Side-chain swaps in a nanobody against an anti-sigma factor antagonist

The target was an anti-sigma factor antagonist from Rhodospirillales, or possibly one domain of it. Its site combined a strand near the N-terminus with a helix bearing both hydrophobic and charged side chains. The binder was a 118-residue nanobody, numbered here sequentially along its chain, as is the target. All structures and binding effects were computational predictions, not experimental measurements.

Target sequence: MEKRGIQYRLADDGDHLTVALEGRLDFAAERQFQELLADLVVSRKRRVTFDLSGLSHIDSVGLGLLYIAREDLGKVNIALALLRPRETVLRMLELTETTKIFAITR

Starting nanobody: QVQLQESGGGLVQAGGSLRLSCAGSGRTFNIREVAWFRQAPGKEREFVSSIKVISDGTVYRDSVKGRFTIARDNAANAVYLQMNSLKPEDTAVYYCAAGLYGEDELYWGQGTQVTVSS

The predicted pose of the binder on its target:
Amino acid sequence: MEKRGIQYRLADDGDHLTVALEGRLDFAAERQFQELLADLVVSRKRRVTFDLSGLSHIDSVGLGLLYIAREDLGKVNIALALLRPRETVLRMLELTETTKIFAITR
Amino acid sequence: QVQLQESGGGLVQAGGSLRLSCAGSGRTFNIREVAWFRQAPGKEREFVSSIKVISDGTVYRDSVKGRFTIARDNAANAVYLQMNSLKPEDTAVYYCAAGLYGEDELYWGQGTQVTVSS
């Protein structure tokens, strides 16, 4: 029982930070995600990318966390993009029209 | 589990320098912060310095400010503590510790001995 909520891997390229998300972005991930977001806001990065290629699931709570991240990072002029949502995650983003709001790279 | 290994300890004369390294292996996901603590014989373990992984924000114990510098090396997956102007009171076993997002538990290394002779 090693994995609870979601896991993050970081790739730091100076001005650009990529956060690879692995697992499920739902209520169980909320504490971890909000703690991460607080650090991202003060990171002095120009760009943050959430790599969703390892994300297997997202629900309404997880979508809310992405919108909060967009709002909070935007307040400090950090550009947020999403990378490679797959399968059911991509479908959820499409069905909720989230793909129209975020910059998404394939 | 997060696995941490300290290195760089040793014997040095007062006024000298040492560079401690904390290398991480195993589970390295979700690391929020890396810190150095130290424990002298017969005393409680005390905070020395910390660095946040994302923001590079640093904190120093007052008695080491200006003498010690903590830094991160992403390529090496390591955190360093540069210790200059060492004093006999800096003699201790130095431990690195990692804190992870969403967890209250700290993960500790084995410790490395630093001995500063007068």

In the starting model, the binder's CDR1 lay against target Gln7, Tyr8 and Arg9. CDR2 reached target Leu10 and the helix from Leu36 to Val42, while CDR3 ran along that helix from Arg31 to Asp39. Each swap was made in the binder, on the best design so far, and judged against it.

The first design put methionine in place of Ser55, a CDR2 residue resting on target Val42, and histidine in place of Gly102, a CDR3 residue whose backbone hydrogen-bonded to target Arg31 and Glu35. Together they were predicted to impair binding severely, and were dropped. The complex could not be modelled with confidence, and neither swap could be blamed individually.

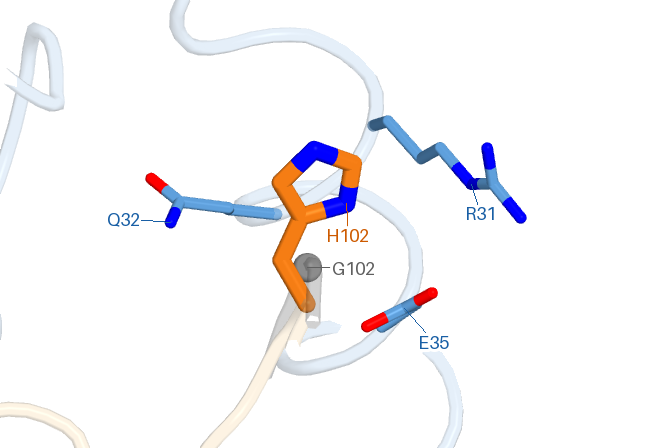
Histidine in place of binder Gly102 near target Arg31, Gln32 and Glu35, with the old side chain gray, the new one orange and target residues blue. Here and below, any dashes link polar atoms that lie close in one sampled model; some don't hold up in repeat predictions, and the text doesn't count them.

Next came threonine in place of Ile31, a CDR1 residue with no consistent target contact. Predicted binding was preserved in this mutant, and the starting design stayed. Threonine found no partner either. The salt bridge from binder Lys52 to target Asp39 disappeared at no evident cost, suggesting it was not decisive.

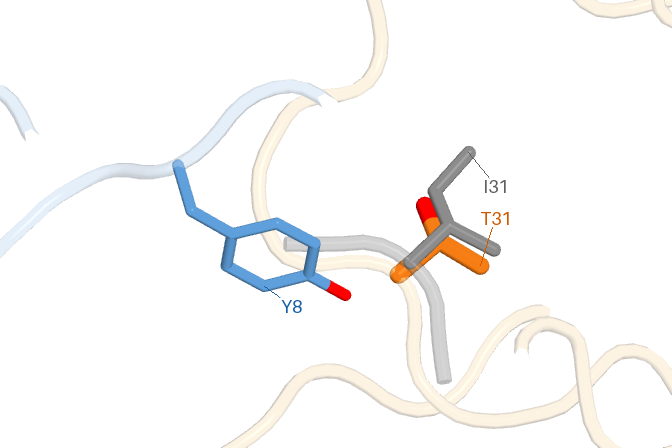
Threonine in place of binder Ile31, with target Tyr8.

Serine in place of Asn30 was then paired with alanine in place of Ile31. The asparagine had leaned on target Gln7 and hydrogen-bonded to the backbone of Tyr8, while the isoleucine had no regular partner. Grafting the pair onto the binder improved its predicted grip, making this the best design so far. Serine kept the hydrogen bond and packed on Tyr8 itself, though alanine made no lasting contact. Binder Arg32 took over the salt bridge to target Asp39 from Lys52. Smaller side chains may have let CDR1 settle against the strand, but the credit belonged to the pair.

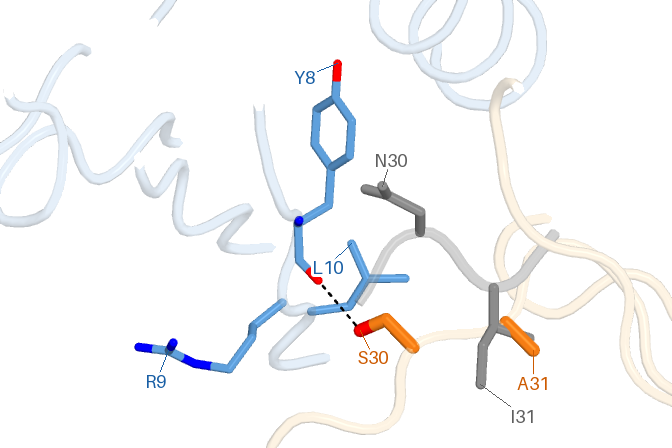
Serine and alanine in place of binder Asn30 and Ile31 near target Tyr8, Arg9 and Leu10, with the old binder laid onto the new pose.

In CDR3, leucine in place of Gly102 was combined with valine in place of Glu103. The glycine had made its backbone bonds to target Arg31 and Glu35, and the glutamate had only grazed Arg31. The swaps greatly weakened predicted binding and were discarded. No reliable pose emerged, so contacts offered no explanation.

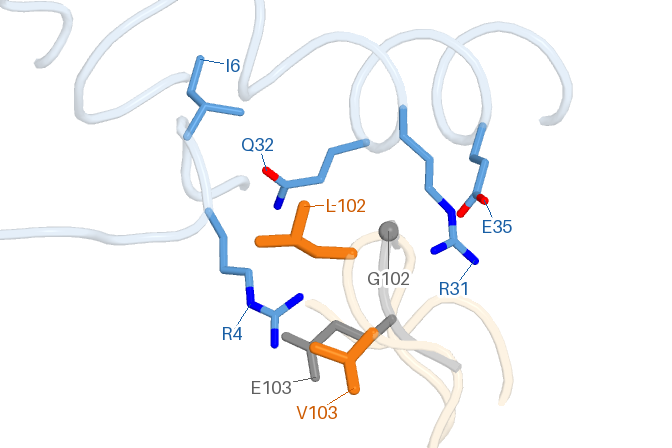
Leucine and valine in place of binder Gly102 and Glu103, laid onto the earlier pose near target Arg31, Gln32 and Glu35.

Lysine in place of Gly102 changed only the residue bonded to target Arg31 and Glu35. In the modelled complex this was a strongly affinity-reducing change, and glycine stayed. Lysine kept the backbone bond to Glu35 but lay against Arg31, which lost its salt bridge to binder Asp104. A positive charge beside that arginine was presumably unwelcome.

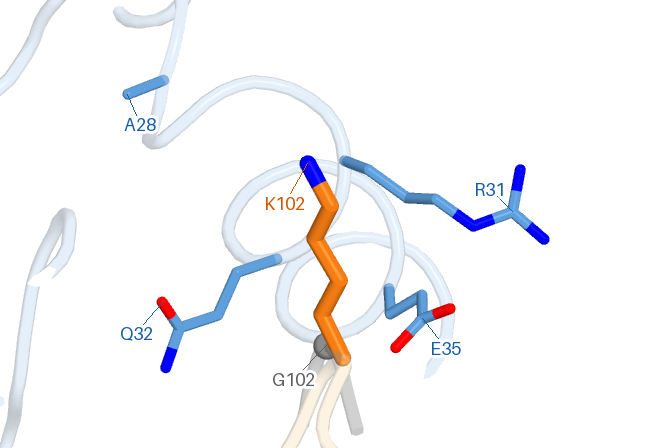
Lysine in place of binder Gly102, with target Arg31, Gln32 and Glu35.

Another design had aspartate in place of Ser55, which by now only brushed target Val42. This was expected to impair binding, and was not kept. Aspartate made just a glancing contact with target Ser43, and binder Arg32 lost a salt bridge to target Glu35. Added negative charge may have suited this acidic stretch of helix poorly.

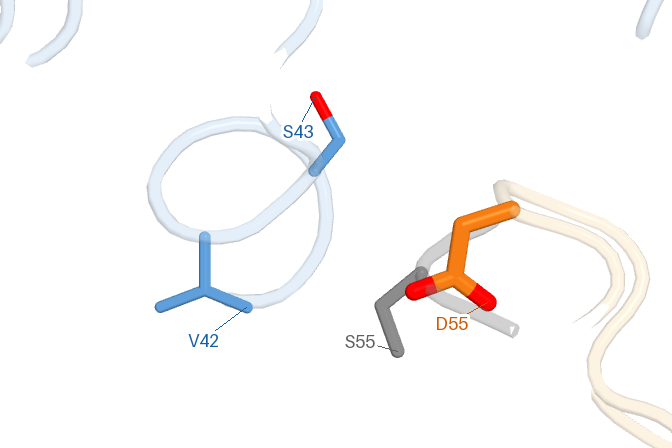
Aspartate in place of binder Ser55, with target Val42 and Ser43.

Valine in place of Tyr101 altered a CDR3 residue that lay across target Gln32, Glu35, Leu36 and Asp39 and hydrogen-bonded to Asp39. The mutant's predicted binding was sharply diminished, so tyrosine remained. No trustworthy pose was found. Valine likely lacked the reach to cover that surface, and it had no hydroxyl to offer the aspartate.

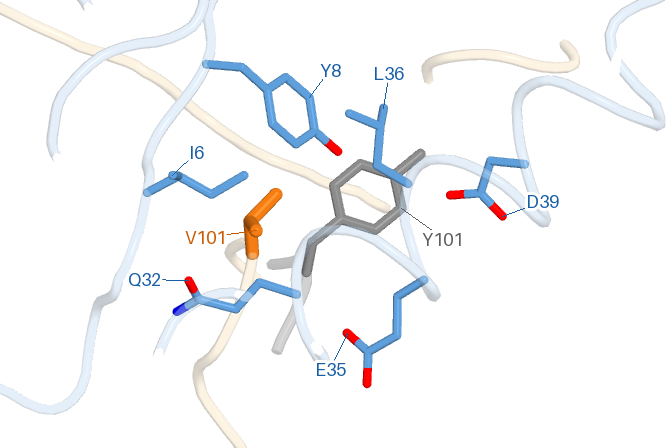
Valine in place of binder Tyr101, with target Gln32, Glu35, Leu36 and Asp39.

Tyrosine in place of Gly102 put an aromatic ring on the residue whose backbone held target Arg31 and Glu35. Grafting it onto the best design so far loosened the predicted grip, and it was set aside. The ring rested on target Gln7 and Gln32, and the backbone bond moved to Gln32, which binder Tyr101 no longer packed against. These polar neighbours apparently did not repay the lost bonds.

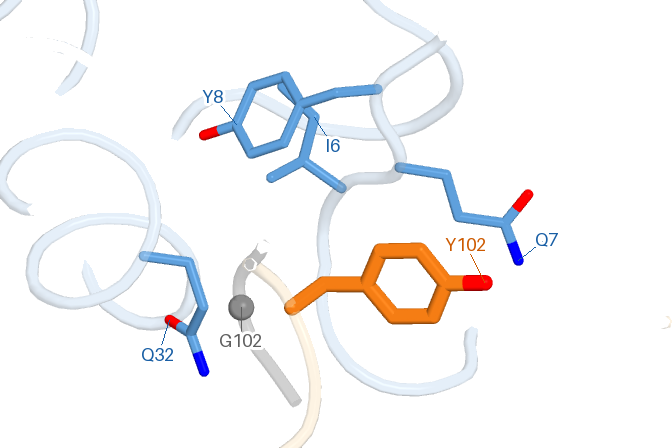
Tyrosine in place of binder Gly102 near target Gln7 and Gln32, with the old binder laid onto the new pose.

Phenylalanine in place of Gly102 was tried at the same spot, again starting from the backbone bonds to target Arg31 and Glu35. It strengthened predicted binding and was carried forward. The backbone also bonded to target Gln32, but this ring nestled among Ile6, Tyr8, Ala29, Gln32 and Phe33. Binder Ser30 gained contacts with target Arg9 and Leu10, and the Lys52 salt bridge returned. The likely gain was filling a largely hydrophobic pocket between strand and helix, which neither lysine's charge nor tyrosine's hydroxyl would suit.

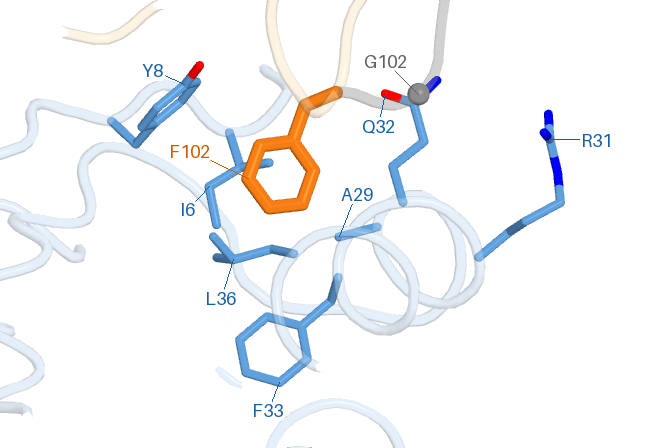
Phenylalanine in place of binder Gly102, with target Ile6, Tyr8, Ala29, Gln32 and Phe33.

Isoleucine in place of Ala31 restored the original residue where alanine lightly touched target Tyr8 and Leu10. For the binder in this complex, the swap was predicted to reduce affinity greatly, and alanine stayed. Isoleucine merely skimmed Leu10. Binder Phe29 gained contacts with the strand, but Ser30 lost its packing on target Tyr8 and Arg9, so the extra bulk seemed to have shifted CDR1.

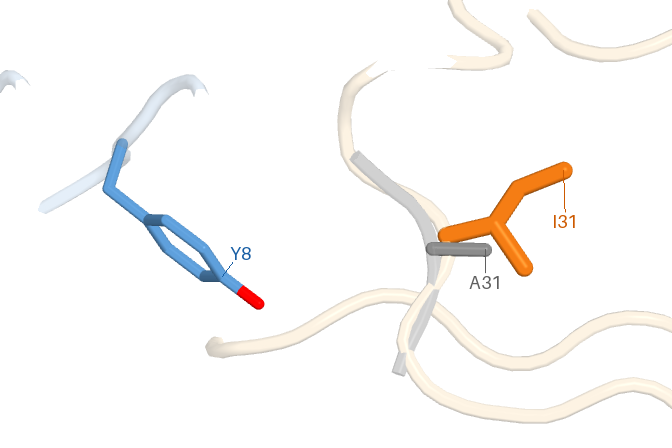
Isoleucine in place of binder Ala31, with target Tyr8.

Back in CDR3, phenylalanine went in place of Leu100, which sat against target Tyr8. The swap was predicted to improve binding, and this became the best design so far. Tyr8 remained the only partner, so no new contact explained the gain. A flat ring may simply have fitted the tyrosine better than a branched chain.

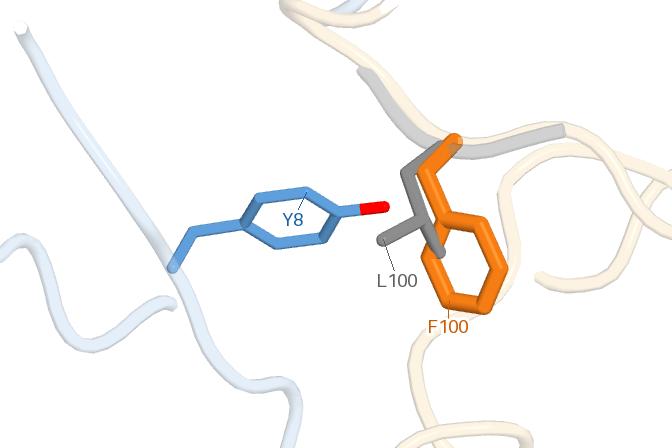
Phenylalanine in place of binder Leu100, with target Tyr8.

Asparagine in place of Ile54 then came with isoleucine in place of Tyr101. Ile54, in CDR2, had been seated among target Leu10, Leu17, Asp39, Leu40 and Ser43. Tyr101 had covered target Tyr8, Glu35, Leu36 and Asp39, hydrogen-bonding to Tyr8 and Asp39. The double mutant's predicted binding was greatly diminished, and it was rejected. It gave no dependable pose. Either a polar amide among leucines or the loss of the tyrosine could have been responsible.

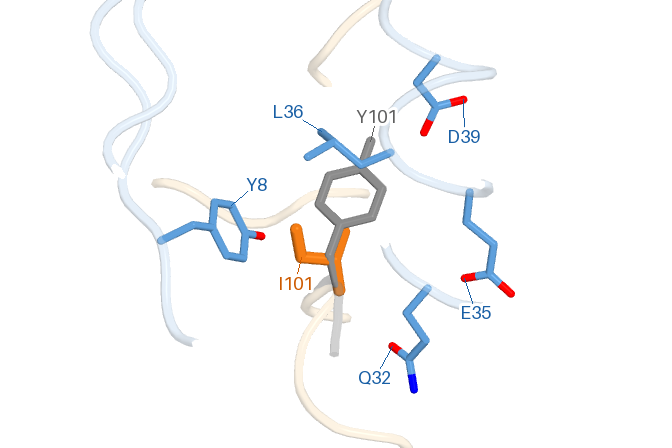
Isoleucine in place of binder Tyr101, laid onto the earlier pose near target Tyr8, Glu35, Leu36 and Asp39.

The following design had aspartate in place of Ser30 and proline in place of Phe100. The serine had hydrogen-bonded to target Tyr8 and Leu10 and packed on Arg9 and Leu10, while the phenylalanine lay on Tyr8. Grafting both in loosened the predicted grip considerably, and neither was kept. Aspartate retained the hydrogen bonds, but proline hardly reached Tyr8, and new salt bridges to target Asp12 and Arg31 did not compensate. Lost ring packing or a constrained CDR3 backbone was a plausible cause, though the aspartate could not be excluded.

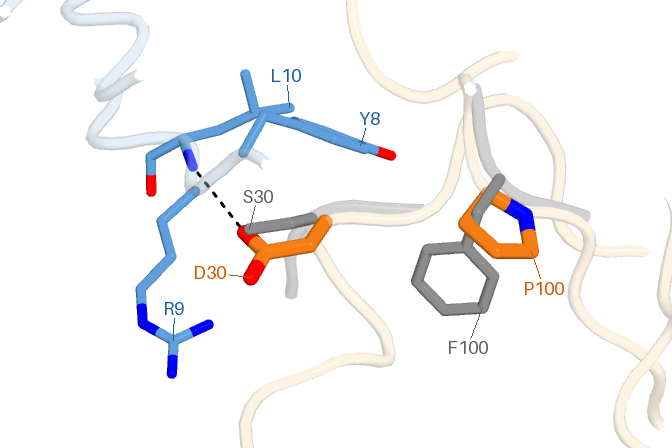
Aspartate and proline in place of binder Ser30 and Phe100, with target Tyr8, Arg9 and Leu10.

Phenylalanine in place of Ala31 enlarged a residue in faint contact with target Tyr8 and Leu10. It weakened predicted binding and was dropped. The ring touched the same residues just as faintly, so the contacts did not explain the loss.

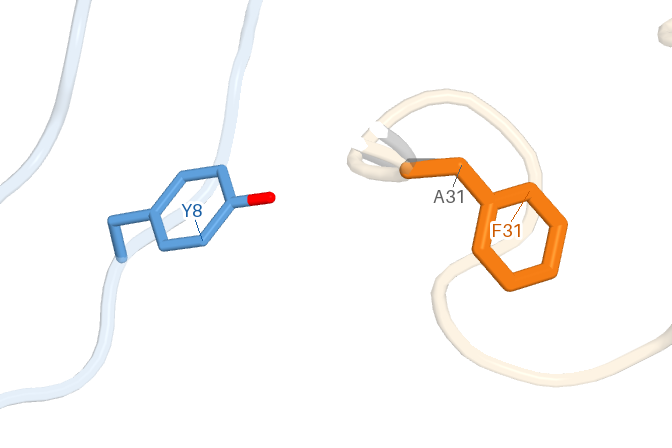
Phenylalanine in place of binder Ala31, with target Tyr8.

Tyrosine in place of Phe102 added one hydroxyl to the ring held by target Ile6, Tyr8, Gln32 and Phe33. In the modelled complex this was a strongly affinity-reducing change, so phenylalanine stayed. Tyrosine only grazed Gln32, and binder Ser30 lost part of its hold on the strand. The pocket apparently could not accommodate the hydroxyl, consistent with the earlier tyrosine design.

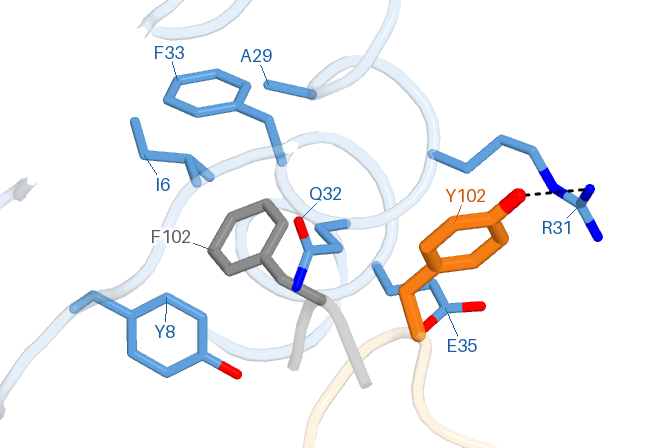
Tyrosine in place of binder Phe102, with target Ile6, Tyr8, Gln32 and Phe33.

Arginine in place of Lys52 changed the CDR2 residue salt-bridged to target Asp39. It made essentially no difference to predicted binding, and lysine was retained. Arginine formed the same bridge, suggesting either positive side chain would serve.

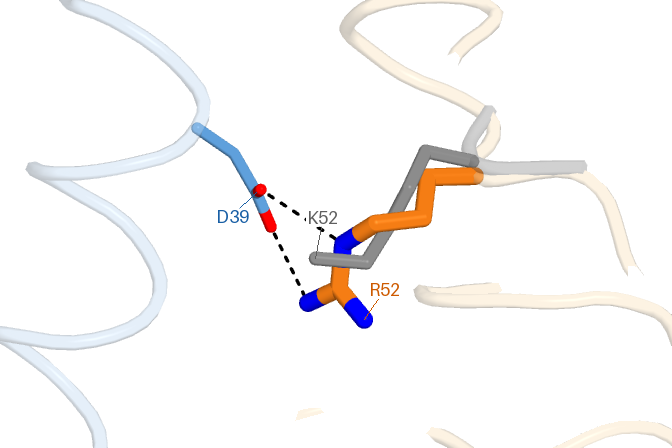
Arginine in place of binder Lys52, with target Asp39.

Isoleucine in place of Ala31, still lightly touching target Tyr8 and Leu10, was tried again with Phe100 now present. The mutant's predicted binding was diminished, and alanine remained. Isoleucine added no real packing. Binder Phe29 gained a backbone bond to target Leu10, while Ser30 lost its contacts with Arg9 and Leu10, again suggesting a displaced loop.

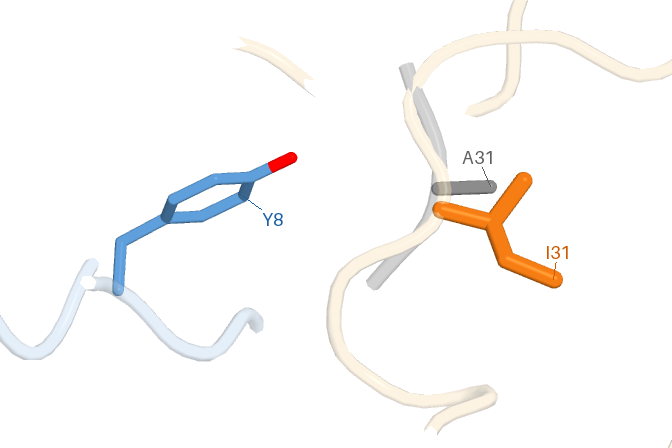
Isoleucine in place of binder Ala31, with target Tyr8.

The best design overall therefore carried Ser30, Ala31, Phe100 and Phe102. It was predicted to bind far better than the starting nanobody, with a confidently modelled interface.

Final nanobody: QVQLQESGGGLVQAGGSLRLSCAGSGRTFSAREVAWFRQAPGKEREFVSSIKVISDGTVYRDSVKGRFTIARDNAANAVYLQMNSLKPEDTAVYYCAAGFYFEDELYWGQGTQVTVSS

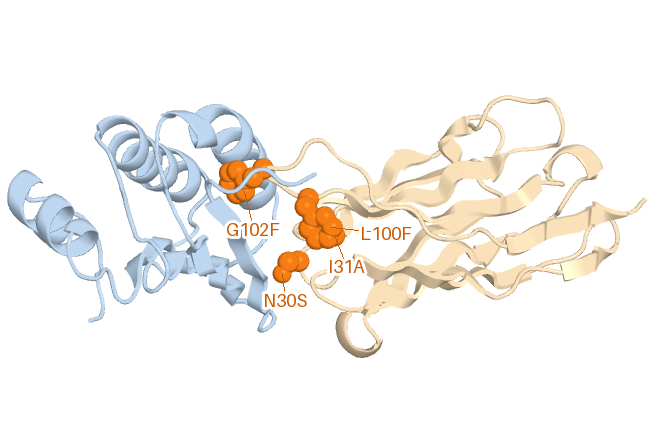
The whole final complex, with the target pale blue, the binder pale orange and side chains that differ from the start as orange spheres.

The predictions favored three neighbouring aromatic residues in the binder's CDR3: Phe100 against target Tyr8, Tyr101 across the helix with a hydrogen bond to target Asp39, and Phe102 in the pocket lined by target Ile6, Tyr8, Gln32 and Phe33. In CDR2, hydrophobic Ile54 sat among the target's leucines, though it was never changed alone, and either lysine or arginine at 52 paired with target Asp39. In CDR1 they favored small residues, with Ser30 hydrogen-bonded along the strand and alanine beside it. They argued against tyrosine or lysine at binder position 102, a short branched residue at 101, aspartate at 55, and bulk at 31 once Ser30 and Phe102 were in place.